Recognition of a ketosteroid isomerase-like protein by a nanobody

A methionine set among cysteines marks this site on the ketosteroid isomerase-like protein from Alcanivorax, and the starting nanobody rests a tryptophan of its third binding loop, CDR3, against it. The structures and binding effects described here, however plausible, are computed rather than measured.

Target: MTSNTTPQDSIREMAARWLDAIKAKDREGVLAMYSPSIRSFDVIFAQQVQGEEDYRQHWDRCMALCPGEPLFEMYDVTITVEGQLAVTHGLFKCGCEDENGEQKTGWMRGTLVWQQQGGEWLIVHEHLSNTYDPVSGDLITDWQPDHVPVPLMPVHTHS

Starting nanobody: QVQLQESGGGLVQAGGSLRLSCAASGTDIIYATMGWYRQAPGKERELVASINFGGRTKYADSVKGRFTISRDNAKNTVYLQMNSLKPEDTAVYYCAVETLLWKGVYDGNIYWGQGTQVTVSS

Modelled complex:
């Protein structure tokens, strides 16, 4: 047993597993990390997604956009844990190859809410977003960090 | 592979109407921005009308009130209803689709049809 594993370290590990499952297109692996009552505010398609079956349909639509392996990474992550609730805030770097084999990338911001249920941390809510230009009404699609962002790194993979 | 097939062009007298159709395959237009562009001889290609996946439309000033873009998601088809046609509307009309690549990745692929000729006689 490693000593000094904090609740924040546990959430960091769970977030890293969540990212790996998304990149692997492992829908059922991701759903196993979600509460059955998951409520998702994704950046595209639906105003909200509620519950496992709704999420499976939403997942299939999202994954169809990128036939290859998507890039999906978190940066500048803040983890707050209070009792049986946790929140992660961060920036997401997303990517997919276009039809010419060129990797295209973009950035979102996101929040995950975790709740401890039955001795496990489960995602009960996710909120992913971009902002818009109020003059044009258009989504802002070309934002990038003005600094070198710090990637999420699982605690146990650094040793 | 995304393919776009335009139809409905032809010769029409000024004041008349035409309806262009663009059938898409290889992508689901419900998740795309669809547009109609036109190019007259010696001129640059210009946007005529577009409709995004949320149903918001945009029109060139020269066609507002005369042209209407619409979509039928079940048929994976976008339409351009052109009313009150003028000789200056004479051009090759192109259908275009701009796809999403991923959530957060909006610099997607754009695909073009082969074009359909619209000729408006005086």
């Amino acid at each position: 047993m490693t000593s000094n594993t904090t609740p924040q370290d546990s959430i960091r590990e769970m977030a890293a597993r969540w990212l790996d499952a998304i990149k692997a297109k492992d829908r059922e692996g991701v759903l196993a990390m979600y509460s059955p009552s998951i409520r998702s505010f994704d950046v595209i398609f639906a105003q909200q997604v509620q519950g496992e079956e709704d999420y499976r349909q939403h997942w299939d639509r999202c994954m169809a956009l990128c036939p290859g392996e998507p890039l999906f990474e978190m940066y500048d992550v803040t983890i707050t844990v209070e009792g049986q609730l946790a929140v992660t805030h961060g920036l997401f770097k997303c990517g997919c190859e276009d039809e010419n084999g060129e990797q295209k990338t973009g950035w979102m911001r996101g929040t995950l809410v975790w709740q401890q249920q039955g001795g496990e941390w489960l995602i009960v809510h996710e909120h992913l977003s971009n902002t818009y230009d109020p003059v044009s009404g258009d989504l802002i699609t070309d934002w990038q960090p003005d600094h070198v962002p710090v990637p999420l790194m699982p605690v146990h993979t650094h040793s | 592979q995304v393919q776009l097939q335009e139809s409905g062009g032809g010769l029409v007298q000024a004041g008349g109407s035409l309806r262009l159709s663009c059938a898409a395959s290889g992508t689901d237009i419900i998740y795309a921005t669809m547009g109609w562009y036109r190019q007259a001889p010696g001129k640059e290609r210009e946007l005529v009308a577009s409709i995004n996946f949320g149903g918001r439309t945009k029109y060139a000033d020269s066609v507002k009130g005369r042209f209407t873009i619409s979509r039928d998601n079940a048929k994976n088809t976008v339409y351009l209803q052109m009313n009150s046609l003028k000789p200056e509307d004479t051009a090759v009309y192109y259908c275009a689709v701009e796809t999403l690549l991923w959530k957060g990745v909006y610099d997607g692929n754009i695909y073009w049809g082969q074009g359909t000729q619209v000729t408006v006689s005086s």

Numbering is sequential along each chain, and residues belong to the binder unless assigned to the target.

The first variant is p.Tyr31Asn+p.Lys103Pro. Tyr31 in CDR1 lies against target Phe45, while Lys103 in CDR3 forms a salt bridge with target Asp42 and touches target Ile44, Cys62 and Met108. For this binder, the pair is predicted to hinder binding. No reliable pose emerges, although proline necessarily gives up the salt bridge.

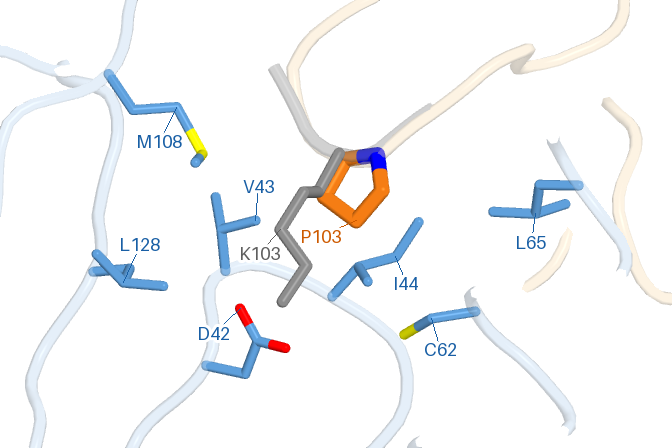
The p.Lys103Pro site, with the old side chain gray, the new one orange, and target residues including Asp42, Ile44 and Met108 blue. The close-ups each come from a single predicted structure, whose polar contacts are dashed; some don't hold up in repeat predictions, and the text doesn't count them.

In p.Gly104Arg+p.Tyr111Ile, both in CDR3, the original glycine grazes target Val43, Met108 and Asn130, and the tyrosine hydrogen-bonds to target Glu99. This variant is predicted to bind less avidly than the starting design. Its placement is uncertain; crowding by arginine or loss of the hydroxyl could be responsible.

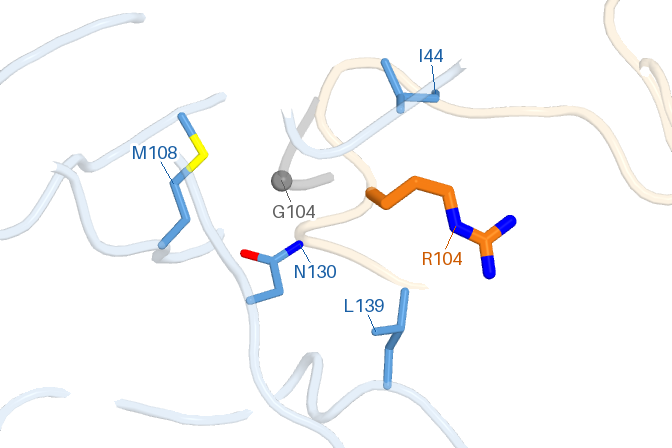
Substitution p.Gly104Arg near target Ile44, Met108 and Asn130.

Variant p.Phe53Arg+p.Lys103Pro+p.Asp107Ala+p.Asn109Asp replaces Lys103 and Asp107, which pair with target Asp42 and Lys104, respectively. Asn109 touches target Glu99, and Phe53 in CDR2 has no steady partner. Predicted binding is diminished. With no dependable structure, the loss of salt bridges is only a possible cause.

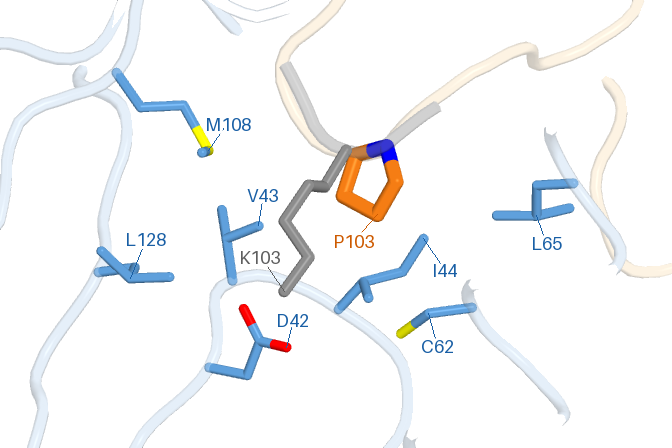
Substitution p.Lys103Pro near target Asp42, Cys62 and Met108.

In p.Leu100Asn+p.Tyr111Phe, the leucine rests on target Leu65, a helix residue, and the tyrosine bonds to target Glu99. The combination is expected to hinder binding. Its geometry is unresolved, but asparagine is a poor partner for leucine, and phenylalanine lacks a hydroxyl to offer a carboxylate.

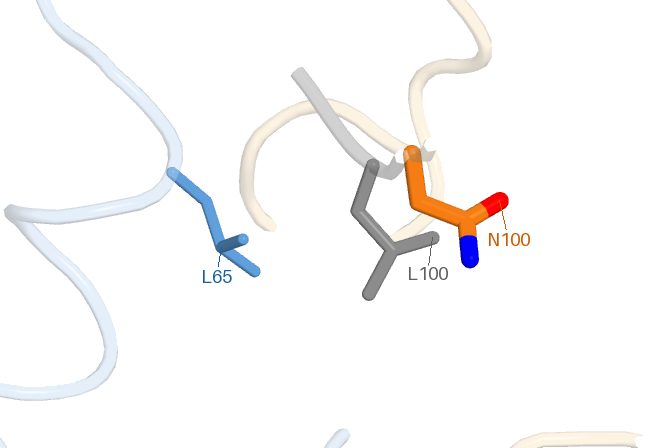
Substitution p.Leu100Asn beside target Leu65.

Variant p.Trp102Phe+p.Lys103Thr+p.Tyr106Val+p.Asn109Lys alters the tryptophan lying among target Cys62, Met63, Cys66 and Pro70. It also replaces the partners of target Asp42 (Lys103), Asn130 (Tyr106) and Glu99 (Asn109). It is expected to bind far less avidly than the starting design. No credible pose is available to apportion the loss.

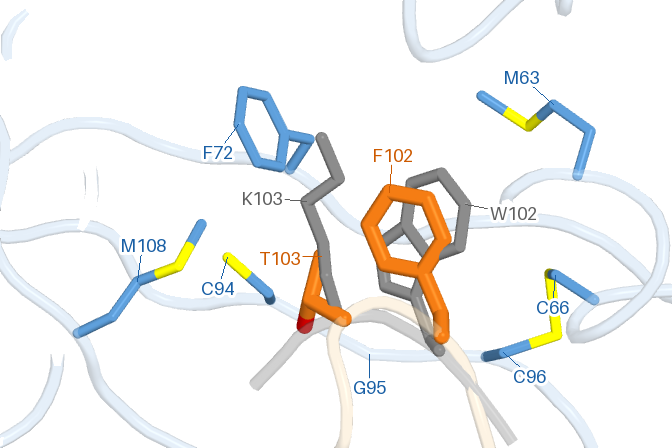
Substitutions p.Trp102Phe+p.Lys103Thr among target Met63, Cys66 and Phe72.

Variant p.Gly104Arg+p.Tyr111Phe again changes the glycine near target Met108 and the tyrosine bonded to target Glu99. Modelled binding is diminished, and the pose is undetermined. Keeping an aromatic ring at 111 is evidently insufficient alongside Arg104.

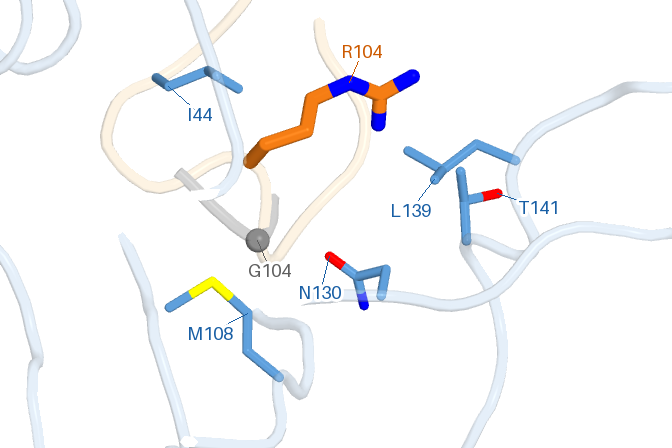
Substitution p.Gly104Arg, overlaid on the earlier design's pose, near target Ile44, Met108 and Asn130.

In p.Tyr31Val+p.Trp102Phe+p.Lys103Tyr+p.Gly104Tyr, the outgoing residues meet, respectively, target Phe45, the Met63 patch, Asp42 and, faintly, Val43. The set is predicted to be roughly binding-neutral, so the starting design stays. Tyr103 hydrogen-bonds to target Asp42 and Tyr104 to the backbone of target Val43, while Phe102 covers less of the patch and Tyr106 loses its bond to target Asn130. Gains and losses plausibly cancel.

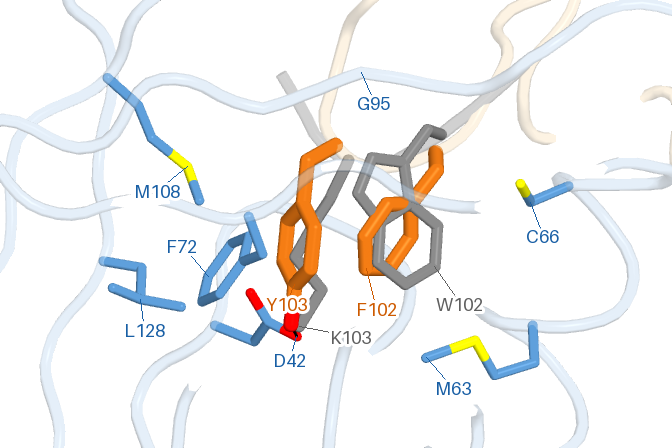
Substitutions p.Trp102Phe+p.Lys103Tyr among target Asp42, Met63 and Phe72.

Variant p.Lys103Pro+p.Val105Asn+p.Tyr106Val+p.Asp107Ala replaces the charged partners of target Asp42 and Lys104, the valine lying along target Cys94, Gly95, Lys104 and Thr105, and the tyrosine bonded to target Asn130. It is predicted to bind more avidly than the starting design and becomes the best design so far.

The pose shifts. Pro103 sits against target Cys94 and Met108, Asn105 takes over the bond to target Asn130, and Val106 meets target Lys104 and Thr105. Trp102 reaches target Ile22 and gains a backbone hydrogen bond with target Leu65. Since Pro103 and Ala107 also occur in poorer variants, their value probably depends on the exchange of roles between positions 105 and 106.

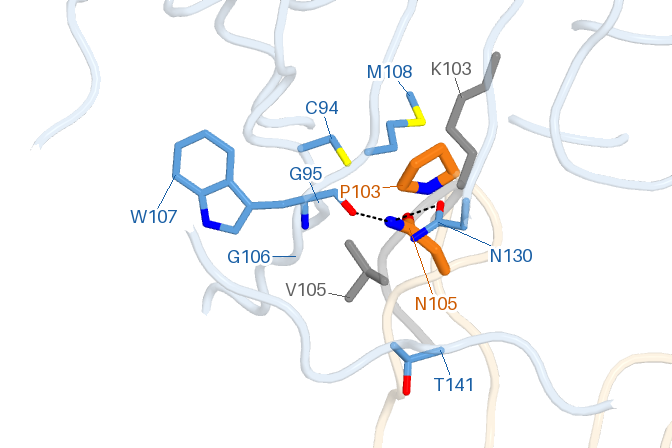
Substitutions p.Lys103Pro+p.Val105Asn near target Cys94, Met108 and Asn130.

On this new background, p.Leu101Arg+p.Tyr111Arg replaces a leucine touching target Pro67, Asp98 and Lys104 and the tyrosine bonded to target Glu99. Predicted binding is greatly diminished. No trustworthy pose results, but nearby acidic residues apparently do not suffice to accommodate these arginines.

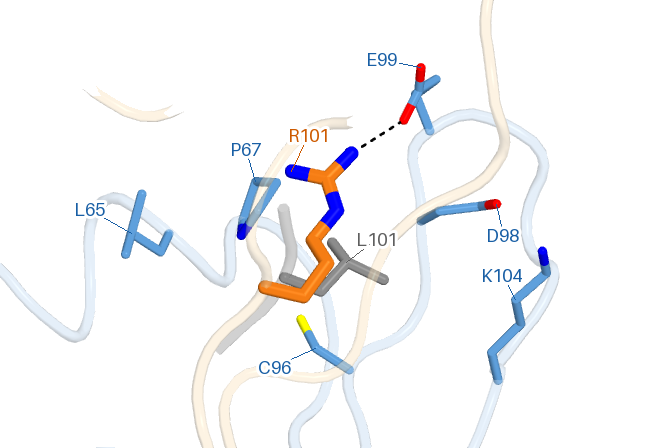
Substitution p.Leu101Arg near target Pro67, Asp98 and Lys104.

Variant p.Tyr31Asn+p.Phe53Trp concerns CDR1 and CDR2, where Tyr31 touches target Phe45 and Leu65, and Phe53 touches target Ile44. The pair is predicted to help binding and is carried forward. Asn31 keeps those contacts and adds a hydrogen bond to target Arg61, while the larger Trp53 spans target Ile44 and Phe45. Together these may outweigh the lost salt bridge between Lys58 and target Asp138. Asn31 fares worse in its earlier pairing with Pro103, so context seems to matter.

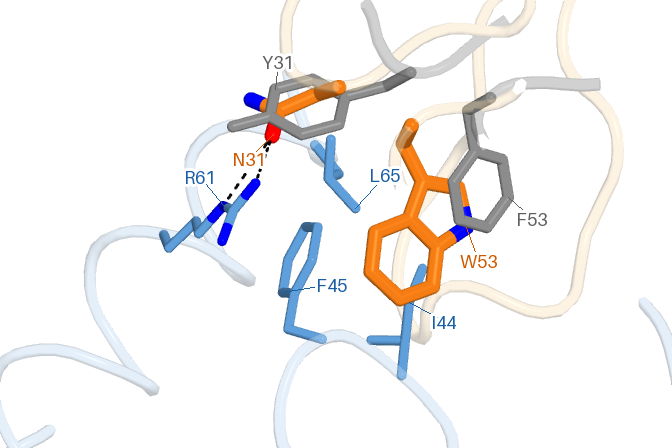
Substitutions p.Tyr31Asn+p.Phe53Trp beside target Ile44, Phe45 and Arg61.

In p.Asn31Asp+p.Leu100Val+p.Trp102Phe+p.Pro103Tyr, the outgoing residues engage, respectively, target Arg61, Leu65, the Met63 patch and Met108. The variant is predicted to bind far less avidly than the best design so far. Asp31 forms a salt bridge with target Arg61 and Tyr103 reaches target Phe72, but Val100 only brushes target Leu65, and Phe102 loses target Ile22 and Cys62. Poorer nonpolar packing probably dominates.

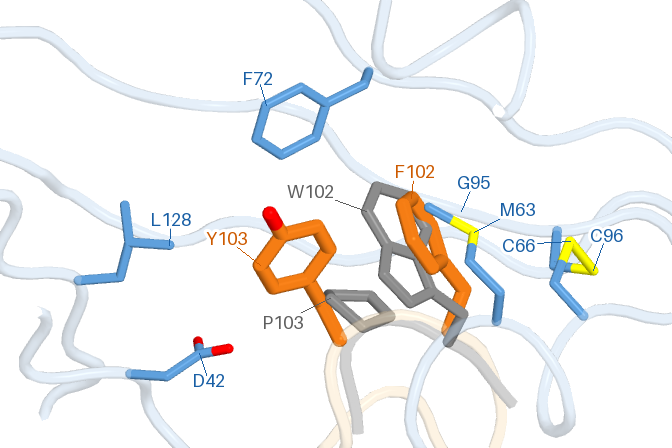
Substitutions p.Trp102Phe+p.Pro103Tyr among target Asp42, Met63 and Phe72.

Variant p.Leu100Phe+p.Leu101Ser+p.Gly104Tyr+p.Val106Ser changes Leu100 and Gly104, both near target Leu65, and Leu101 and Val106, both against target Lys104. Computed binding is greatly diminished. The pose is unsettled; the serines may remove useful nonpolar surface, or the rings may crowd the loop.

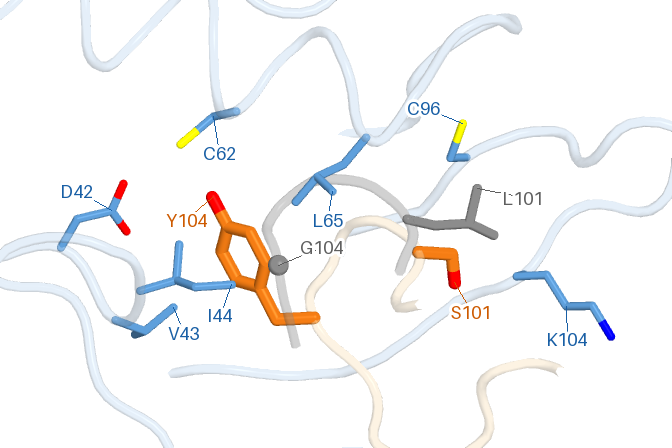
Substitutions p.Leu101Ser+p.Gly104Tyr near target Ile44, Leu65 and Lys104.

In p.Glu98Lys+p.Asn109Asp, binder Glu98 has no lasting contact, whereas Asn109 hydrogen-bonds to target Asp98, Glu99 and Lys104. The pair is expected to hinder binding. Asp109 gains a salt bridge with target Lys104 but lies close to target Asp98, suggesting that a neutral amide better suits this patch of mixed charge.

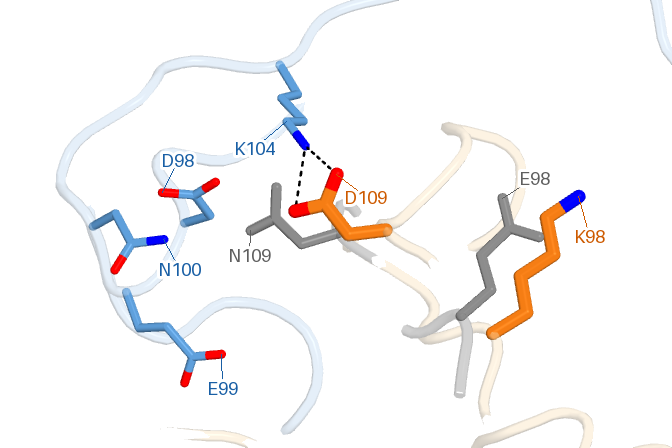
Substitutions p.Glu98Lys+p.Asn109Asp with target Asp98, Glu99 and Lys104.

In p.Ile30Ala+p.Leu101Ile, Ile30 of CDR1 skims target Arg61, and Leu101 lies against target Cys96, Asp98 and Lys104. This variant is expected to bind more avidly than the best design so far and replaces it. The Ala30 backbone hydrogen-bonds to target Arg61, Ile101 keeps the same partners, and Asn105 gains contact with target Val43. A subtle settling of the loops is plausible, though neither substitution is isolated.

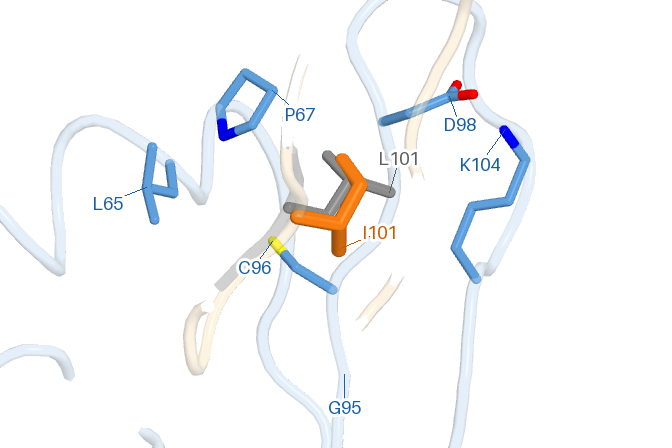
Substitution p.Leu101Ile against target Cys96, Asp98 and Lys104.

Variant p.Ile101Val+p.Trp102Phe shortens that isoleucine and replaces the tryptophan touching target Ile22, Met63, Pro70 and Phe72, among others. Predicted binding is greatly diminished. Val101 loses target Asp98, Phe102 retains only target Cys62, Met63 and Leu65, and Asn105 loses its bond to target Asn130. The smaller side chains seem to underfill the site.

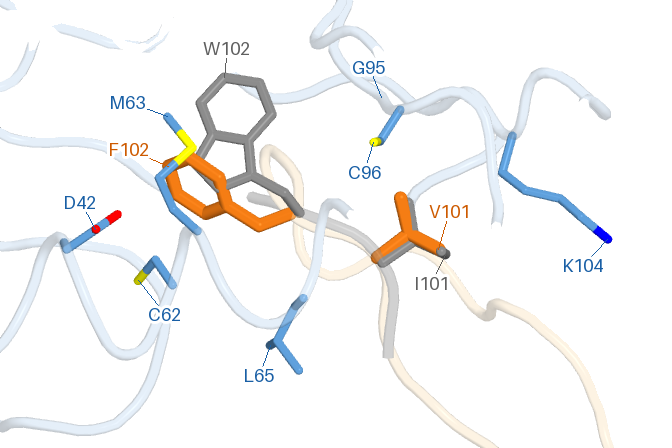
Substitutions p.Ile101Val+p.Trp102Phe near target Cys62, Met63 and Cys96.

In p.Leu100Ile+p.Ala107Val, the leucine rests on target Leu65 and the alanine scarcely reaches target Lys104. The pair is predicted to hinder binding. Ile100 adds contact with target Ile44 and Pro103 bonds to the backbone of target Gly95, but Trp102 loses target Ile22, Cys66 and Pro70. Branching near the backbone may displace the tryptophan.

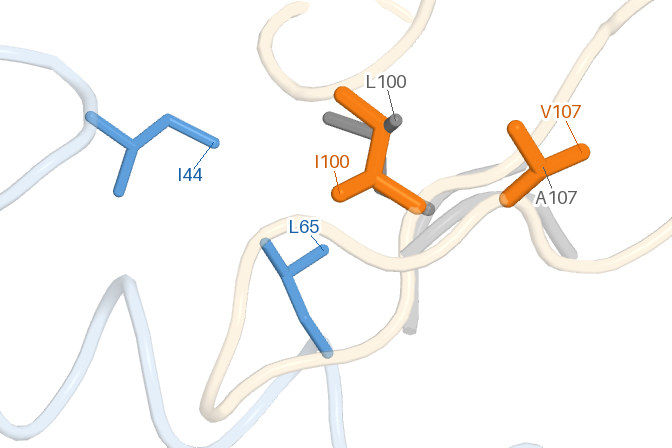
Substitutions p.Leu100Ile+p.Ala107Val with target Ile44 and Leu65.

The best design overall combines p.Lys103Pro+p.Val105Asn+p.Tyr106Val+p.Asp107Ala with p.Tyr31Asn+p.Phe53Trp and p.Ile30Ala+p.Leu101Ile. It is predicted to bind far better than the starting nanobody, with moderate confidence in the modelled interface.

Final nanobody: QVQLQESGGGLVQAGGSLRLSCAASGTDIANATMGWYRQAPGKERELVASINWGGRTKYADSVKGRFTISRDNAKNTVYLQMNSLKPEDTAVYYCAVETLIWPGNVAGNIYWGQGTQVTVSS

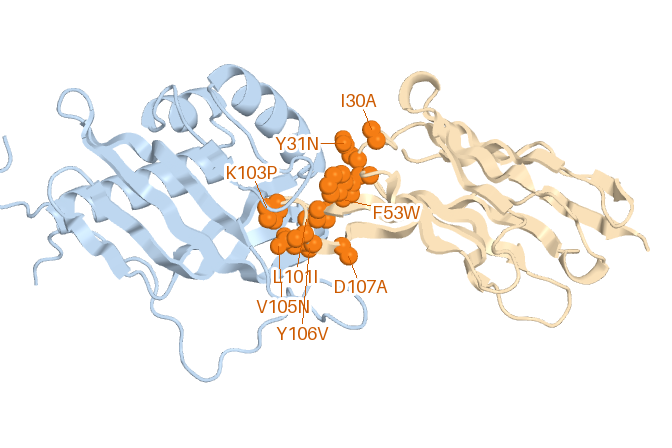
The final complex, with the target pale blue, the binder pale orange and side chains that differ from the start as orange spheres.

The predictions favor an interface centered on Trp102, whose broad ring covers the nonpolar patch around target Met63 and Phe72, flanked by aliphatic Leu100 and Ile101. They favor Pro103, Asn105, Val106 and Ala107 as a set, with the amide facing target Asn130. At the edges, they favor a large aromatic at 53 over target Ile44 and Phe45, Ala30 and Asn31 bonding to target Arg61, and neutral hydrogen-bonding Asn109 and Tyr111 beside target Glu99.

They generally disfavor shrinking Trp102, replacing Leu100 or Tyr111, placing charge at 101 or 109, and enlarging Gly104, although one combination tolerates both Phe102 and Tyr104. Because every variant carries several substitutions, each of these preferences remains an inference.